Shaping a minibinder against sepiapterin reductase

This site on sepiapterin reductase from Thalassiosirophycidae posed a mixed chemical problem. A strand offered backbone groups for hydrogen bonding, while the helices beside it presented nonpolar side chains with charged residues nearby. The starting minibinder, 66 residues long, paired its second strand with that target strand and laid two helices alongside.

Target sequence: MDLANIDNLPQNVEKILEPLANENYNSCLLINNAGSLGPLGKVTSICDEESPTEALRRWKDTIDFNVTSSLWLTSQFAKATSHVPHVRVINISSLCAIDPFPTMSLYCAGKAARDMFHAVLAKEHTQQTDGEGTTPSTSNPAQFKVLNYAPGACSTEMTDILADSADLDGGLQQFFSTSRDKKQLVRPDDTAAKLVGLLMKDEFESGSHVDYWDV

Starting binder: SKLKVKEIRGPNAVILAYKGDDGKPITKDDPNYEIELESTLEGLKDIFKLSDEQVEKIKEKVLEES

Co-folded model of the target and the binder:
């Protein structure tokens, strides 16, 4: 699935999701992990070495991938599964969605946009008027849940880039570098175990932001 | 009951869809619970770039706790 190509995104997403709308599945799950760091630097100097036109293109590409494409996928998934009695949507979030990190503004903004969008989606499915009939499968808020899961500062290619980037805030770069050297970054298998535990237990509050360290 | 599973997997997103023969959700007492767990873990393998050994270890831990 190519989430970076906006021009073809509607057609590609429609093809992928058509079976969910047309076949009678009783449980559907989306885990949405689309995201990239994008360009780093202080807000006033991001991509300063490039022409303004090229800098804006890079900004747009970052927002297109982290926000536009990601949100479109979730929106169309929720639409395609509206008849399904058990639906779960996991947005792979970040602490950057709720706390400001210097020199990571485009990434933080993208993650914050994703968190808020998914929180709105959750609220729309938990809001019902008393006394109205509900359809059996898709109007029951307990059957449609959304989680914003922040996996922690996970030992990945992304944290390697952060640890080695001269464009990252010096304190943050030292934090990631030192954490990697001391093997104190979150292990991918540990964060995956927590997420699968949350999913299988299925007791998390819809629309909440849950960080690796909170569980 | 027989579990039908649809999977679309990659590093950017995982989509899973399934049903049993009776149309009911899978509970942890259901024989298909392990199949659902395995499918979810294989999707997370793509998301978090896990090894097969790491996936098996997580599966064993979750099953022991259930």
């Amino acid at each position: 699935m190519d989430l970076a190509n906006i021009d073809n995104l509607p057609q590609n997403v429609e093809k992928i999701l058509e079976p969910l709308a047309n076949e009678n599945y009783n449980s559907c799950l989306l885990i949405n992990n689309a995201g990239s760091l994008g360009p780093l630097g202080k807000v006033t100097s991001i991509c300063d070495e490039e022409s303004p036109t090229e800098a804006l293109r890079r900004w747009k590409d970052t927002i297109d991938f982290n926000v536009t494409s990601s949100l479109w996928l979730t929106s169309q998934f929720a639409k395609a599964t509206s008849h399904v009695p058990h639906v779960r949507v996991i947005n792979i979030s970040s602490l950057c969605a709720i706390d400001p990190f210097p020199t990571m503004s485009l990434y933080c903004a993208g993650k914050a946009a994703r968190d808020m969008f998914h929180a709105v989606l959750a609220k729309e499915h938990t809001q019902q008027t008393d006394g109205e009939g509900t359809t059996p499968s898709t109007s029951n808020p307990a059957q449609f849940k959304v989680l914003n899961y922040a996996p922690g500062a996970c030992s990945t290619e992304m944290t390697d880039i952060l640890a080695d980037s001269a464009d990252l805030d010096g304190g943050l770069q030292q934090f990631f570098s030192t954490s990697r050297d001391k093997k104190q970054l979150v292990r991918p298998d540990d964060t995956a175990a927590k997420l699968v535990g949350l999913l299988m237990k299925d007791e998390f509050e819809s629309g909440s932001h849950v960080d690796y360290w909170d569980v | 009951s027989k579990l039908k599973v649809k999977e679309i997997r990659g590093p950017n997103a995982v989509i899973l869809a399934y049903k049993g023969d009776d149309g009911k959700p899978i509970t942890k007492d259901d024989p298909n619970y392990e199949i659902e767990l395995e499918s979810t873990l294989e999707g997370l393998k793509d998301i978090f770039k896990l090894s097969d050994e790491q996936v098996e270890k997580i599966k064993e831990k979750v099953l022991e706790e259930s």

Every structure and binding verdict here came from calculation, not experiment. Each trial mutated the template, meaning the best design so far, and was judged against it. Mutated positions belong to the binder, and the residues they touched belong to the target.

Trial 1. The mutations were K to R at position 6, G to L at position 10 and A to V at position 13, all in the strands. K6 had rested on target P19 and Y25, G10 had no steady partner, and A13 had grazed L30, I31, N33 and L73. The result was a better predicted binder and became the template. R6 added a salt bridge to E23 and a hydrogen bond to Y25, L10 reached M1, L3 and I16, and V13 met N32 and L73. Charge pairing and extra burial probably helped, though no mutation was tested alone.

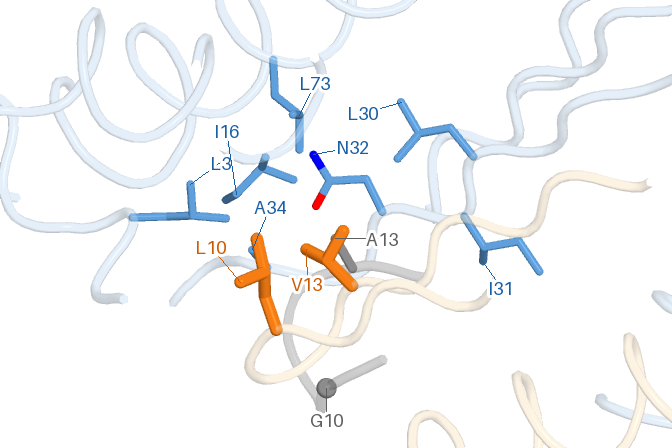
A to V at position 13 and G to L at position 10 near target L3, I16 and L73, with old side chains gray, new ones orange and target residues blue. Dashes in these pictures mark polar contacts in a single prediction; only those that persist from model to model count as bonds in the text.

Trial 2. I to R at position 15 and K to A at position 19, in the second strand, accompanied E to K at position 36, in the first helix. I15 had touched target L30 and F77, K19 had touched Y25, and E36 had touched M200. The calculation disfavored the set. A19 and K36 kept their partners, but R15 lost F77, suggesting that a charge suited this nonpolar patch poorly.

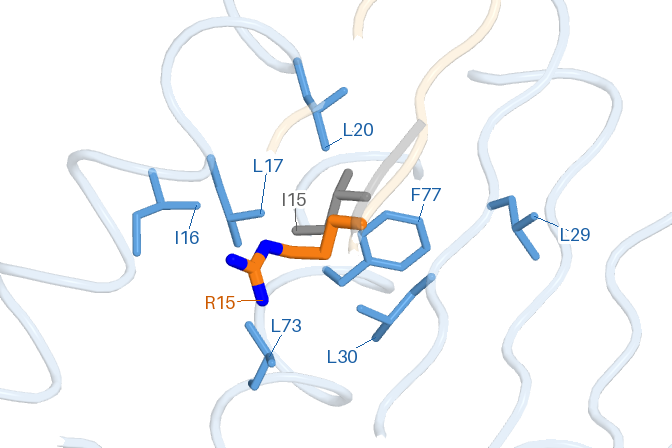
I to R at position 15, with target L30 and F77.

Trial 3. I to R at position 15 was combined with E to R at position 36 and L to F at position 44. I15 had lain against target L30 and F77, E36 against M200, and first-helix L44 against I31 and V196. This was a far poorer predicted binder. R15 left L30 and hydrogen-bonded to the I16 backbone, R36 bonded to H86, and F44 added A192, L195 and L199. These gains did not explain the result; buried charge or crowding may have outweighed them.

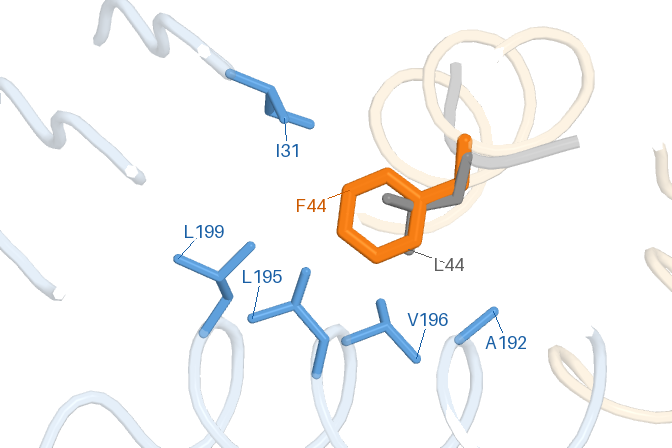
L to F at position 44, among target I31, A192, L195, V196 and L199.

Trial 4. This trial made R to I at position 6, L to F at position 10 and L to D at position 37. R6 had engaged target P19, E23 and Y25, L10 had covered M1, L3 and I16, and first-helix L37 had met M200. The variant was strongly disfavored by the calculation. F10 kept its partners, but I6 retained only packing against Y25. D37 stayed on M200 while binder Y33 and E36 lost it, so a carboxylate may have unsettled that nonpolar cluster.

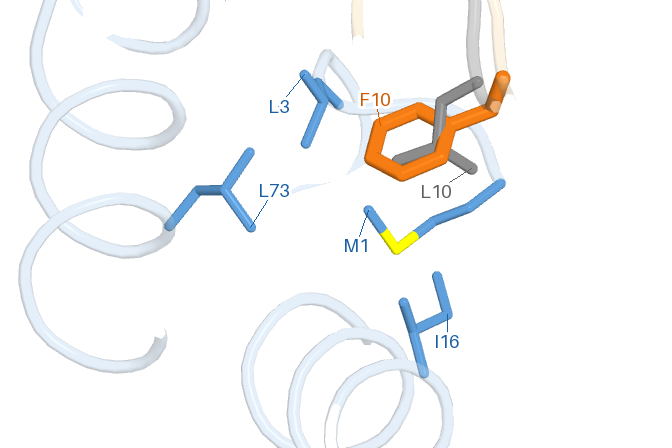
L to F at position 10, beside target M1, L3 and I16.

Trial 5. R to K at position 6 came with D to E at position 21, in a loop, and V to F at position 62, in the second helix. R6 had bonded to target E23 and Y25, D21 had no steady partner, and V62 had brushed V196 and M200. Predicted binding was about unchanged, and the template stayed. K6 lost both polar bonds, E21 grazed N26, and F62 settled against V196 and G197. Losses and gains may have cancelled.

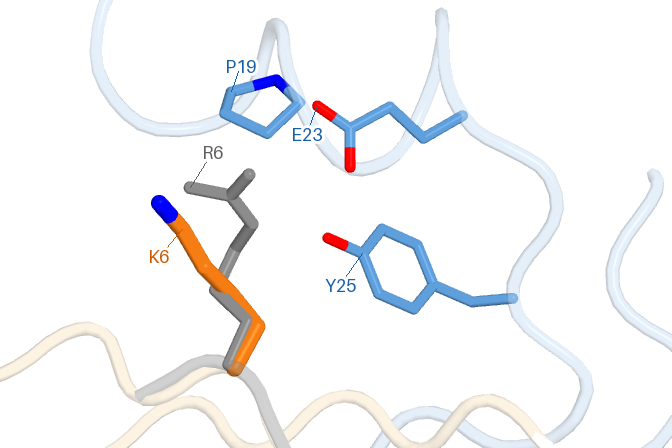
R to K at position 6, with target P19, E23 and Y25.

Trial 6. The sole mutation was N to T at position 12, in the loop between the strands. N12 had made backbone hydrogen bonds with target N33 and A34, and a further hydrogen bond to N33. A poorer predicted binder resulted. T12 kept the backbone bonds but not the additional one, and binder V13 lost target N32. Threonine's branching close to the backbone may have suited this turn poorly.

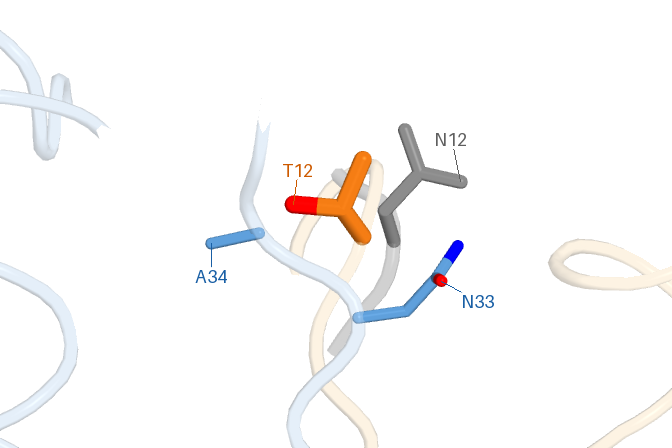
N to T at position 12, beside target N33 and A34.

Trial 7. N to T at position 12 was joined by K to H at position 19 and L to M at position 41. N12 had bonded to target N33 and A34, K19 had touched Y25, and first-helix L41 had touched V196. The calculation heavily disfavored this combination. H19 gained a hydrogen bond to the N24 backbone and M41 kept V196, but binder V13 again lost target N32. Threonine probably contributed, though the contacts did not explain the larger drop.

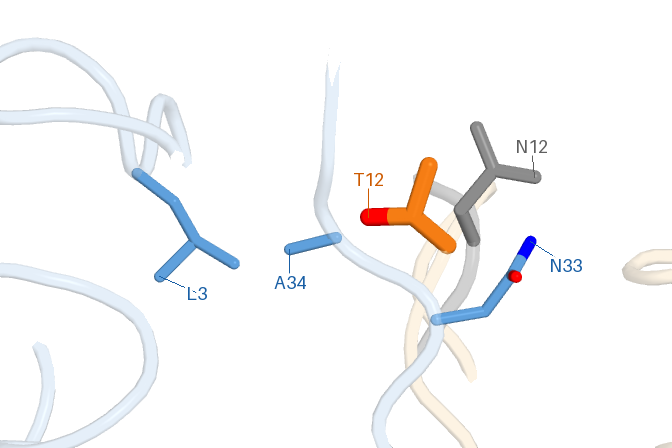
N to T at position 12, with target L3, N33 and A34.

Trial 8. N to G at position 12 removed the side chain that had lain against target N33. The calculation showed no clear preference, so the template was kept. G12 preserved only the backbone bonds to N33 and A34. The asparagine side chain thus seemed dispensable, which pointed to shape as threonine's problem.

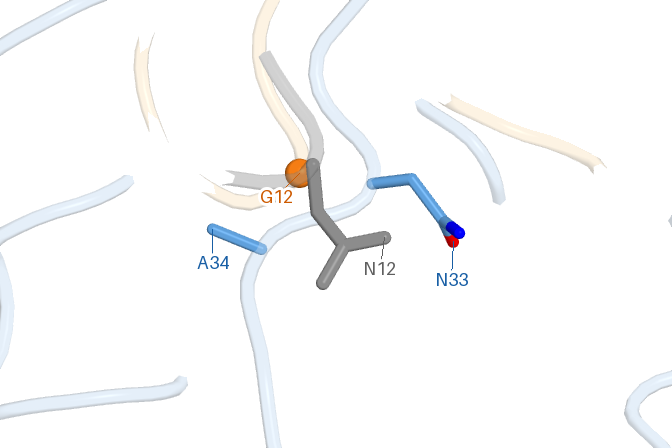
N to G at position 12, beside target N33 and A34.

Trial 9. The mutations were R to F at position 6, I to T at position 15 and D to E at position 22. R6 had bonded to target E23 and Y25, I15 had covered L30 and F77, and loop residue D22 had skimmed N26. The design was a much poorer predicted binder. F6 gained L20 but lost the polar bonds, T15 lost L30, and E22 had no steady partner. Lost charge pairing and thinner nonpolar packing were both plausible causes.

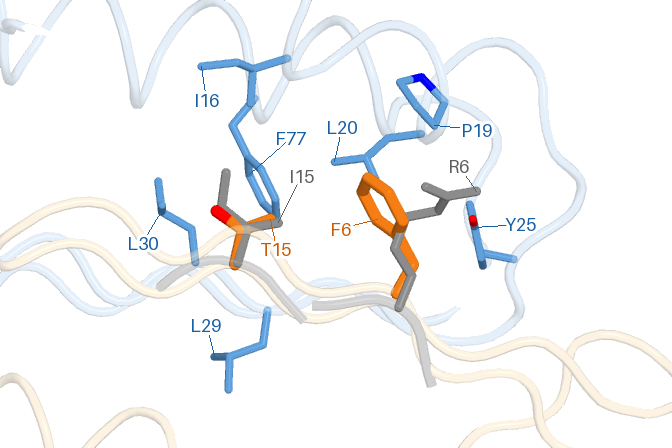
I to T at position 15 and R to F at position 6, near target P19, Y25, L30 and F77.

Trial 10. V to F at position 62 was made alone, where valine had only skimmed target V196 and M200. The calculation favored it, and it became the template. F62 lay against A193, V196 and G197, its ring probably filling space left by the small alanine and glycine. In hindsight, one or both of its companion mutations in trial 5 had likely offset this benefit.

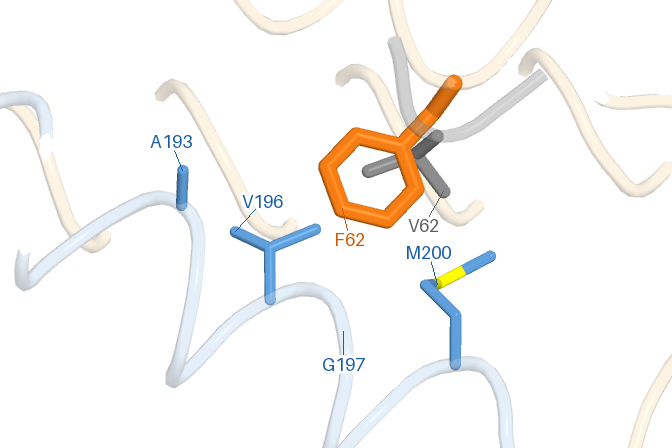
V to F at position 62, with target A193, V196, G197 and M200.

Trial 11. N to G at position 12 accompanied S to A at position 39 and T to V at position 40, both in the first helix. N12 had engaged target N33 and A34, S39 had no steady partner, and T40 had grazed V196, L199 and M200. This better predicted binder was carried forward. G12 kept the backbone bonds, A39 made no steady contact, and V40 touched the target only lightly. Elsewhere, binder Y18 and E36 gained a hydrogen bond and a salt bridge, respectively, to target R88, and binder D21 bonded to target S27. A subtle repositioning may have helped, but no single mutation could be credited.

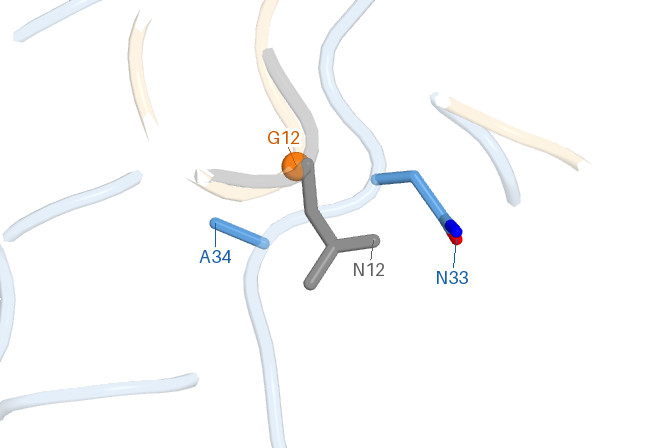
N to G at position 12, next to target N33 and A34.

Trial 12. E to D at position 65 shortened a second-helix residue with no lasting target contact. Predicted binding stayed about level, and the template stood. D65 also found no steady partner, so this charge-preserving change probably mattered little to the interface.

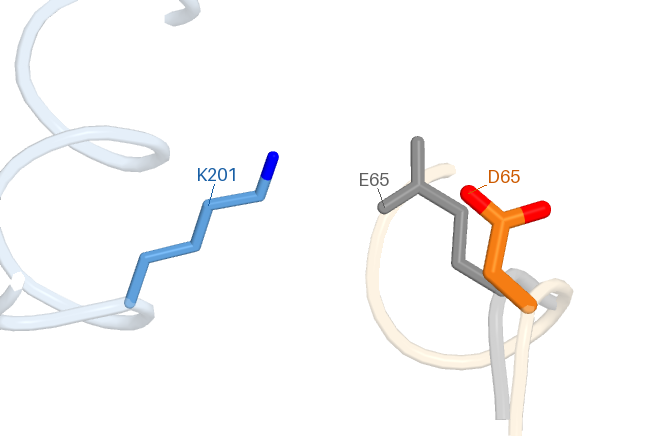
E to D at position 65, with target K201.

Trial 13. A to S at position 17, in the second strand, came with D to N at position 21 and E to D at position 36. A17 had touched target Y25, D21 had bonded to N26 and S27, and E36 had engaged R88 and M200. The calculation strongly disfavored the trio. S17 gained a hydrogen bond to E23, but N21 lost its bonds and D36 lost the salt bridge. Aspartate was perhaps too short to reach R88.

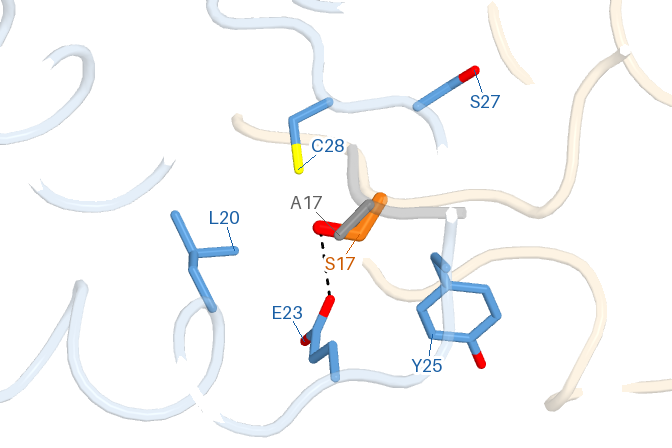
A to S at position 17, near target E23, Y25 and S27.

Trial 14. G to N at position 12 was combined with D to E at position 21 and E to H at position 36. G12 had bonded to target N33 and A34, D21 to N26 and S27, and E36 to R88. A far poorer predicted binder emerged. N12 added a hydrogen bond to N33, but E21 merely brushed N26, and binder H36 and Y18 made no bond to target R88. As in trial 13, disruption of this polar network was the likely cost.

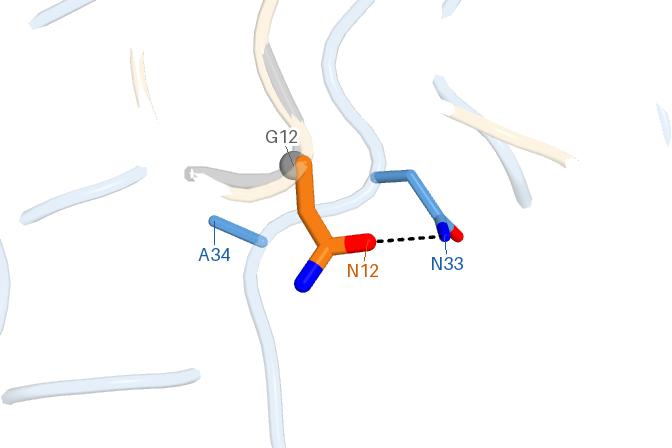
G to N at position 12, beside target N33 and A34.

Trial 15. The second strand received V to I at position 13, V to N at position 14 and Y to V at position 18. V13 had touched target N32 and L73, V14 had paired with I31, and Y18 had engaged N26, S27 and R88. These mutations were sharply disfavored by the calculation. Backbone pairing survived and I13 added L3 and A34, but V18 lost the S27 packing and R88 bond, and binder D21 lost its bonds too. Strand pairing alone apparently could not compensate.

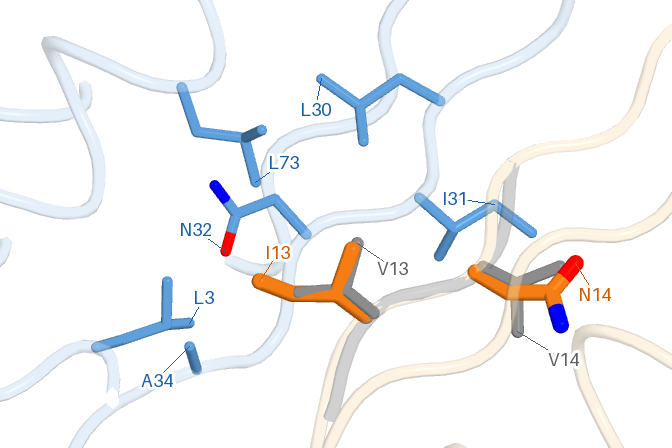
V to I at position 13 and V to N at position 14, near target I31, N32 and L73.

The overall best design came from trial 11 and carried the mutations of trials 1, 10 and 11. It was a far better predicted binder than the start, with a confidently modelled interface.

Final binder: SKLKVREIRLPGVVILAYKGDDGKPITKDDPNYEIELEAVLEGLKDIFKLSDEQVEKIKEKFLEES

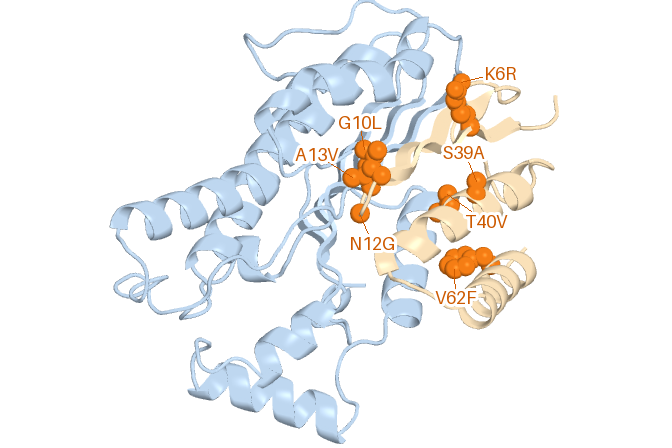
The final complex, with the target pale blue, the binder pale orange and side chains that differ from the start as orange spheres.

For this target, the predictions favored a binder whose positions 12, 14, 16 and 18 paired with the target backbone, flanked by nonpolar side chains at 10, 13 and 15. On the helices, leucines at 37, 41 and 44 and phenylalanine at 48 covered nonpolar surface, and an aromatic ring at 62 gave the only gain traced to a single mutation. The favored polar groups were arginine at 6 for target E23, aspartate at 21 for target S27, and tyrosine at 18 with glutamate at 36 for target R88. Position 12 accepted glycine or asparagine, while threonine was disfavored. On the evidence of combined mutations only, the predictions also argued against polar or charged residues at 15, an acid at 37, nonpolar replacements at 6, and changes that broke the network around 18, 21 and 36.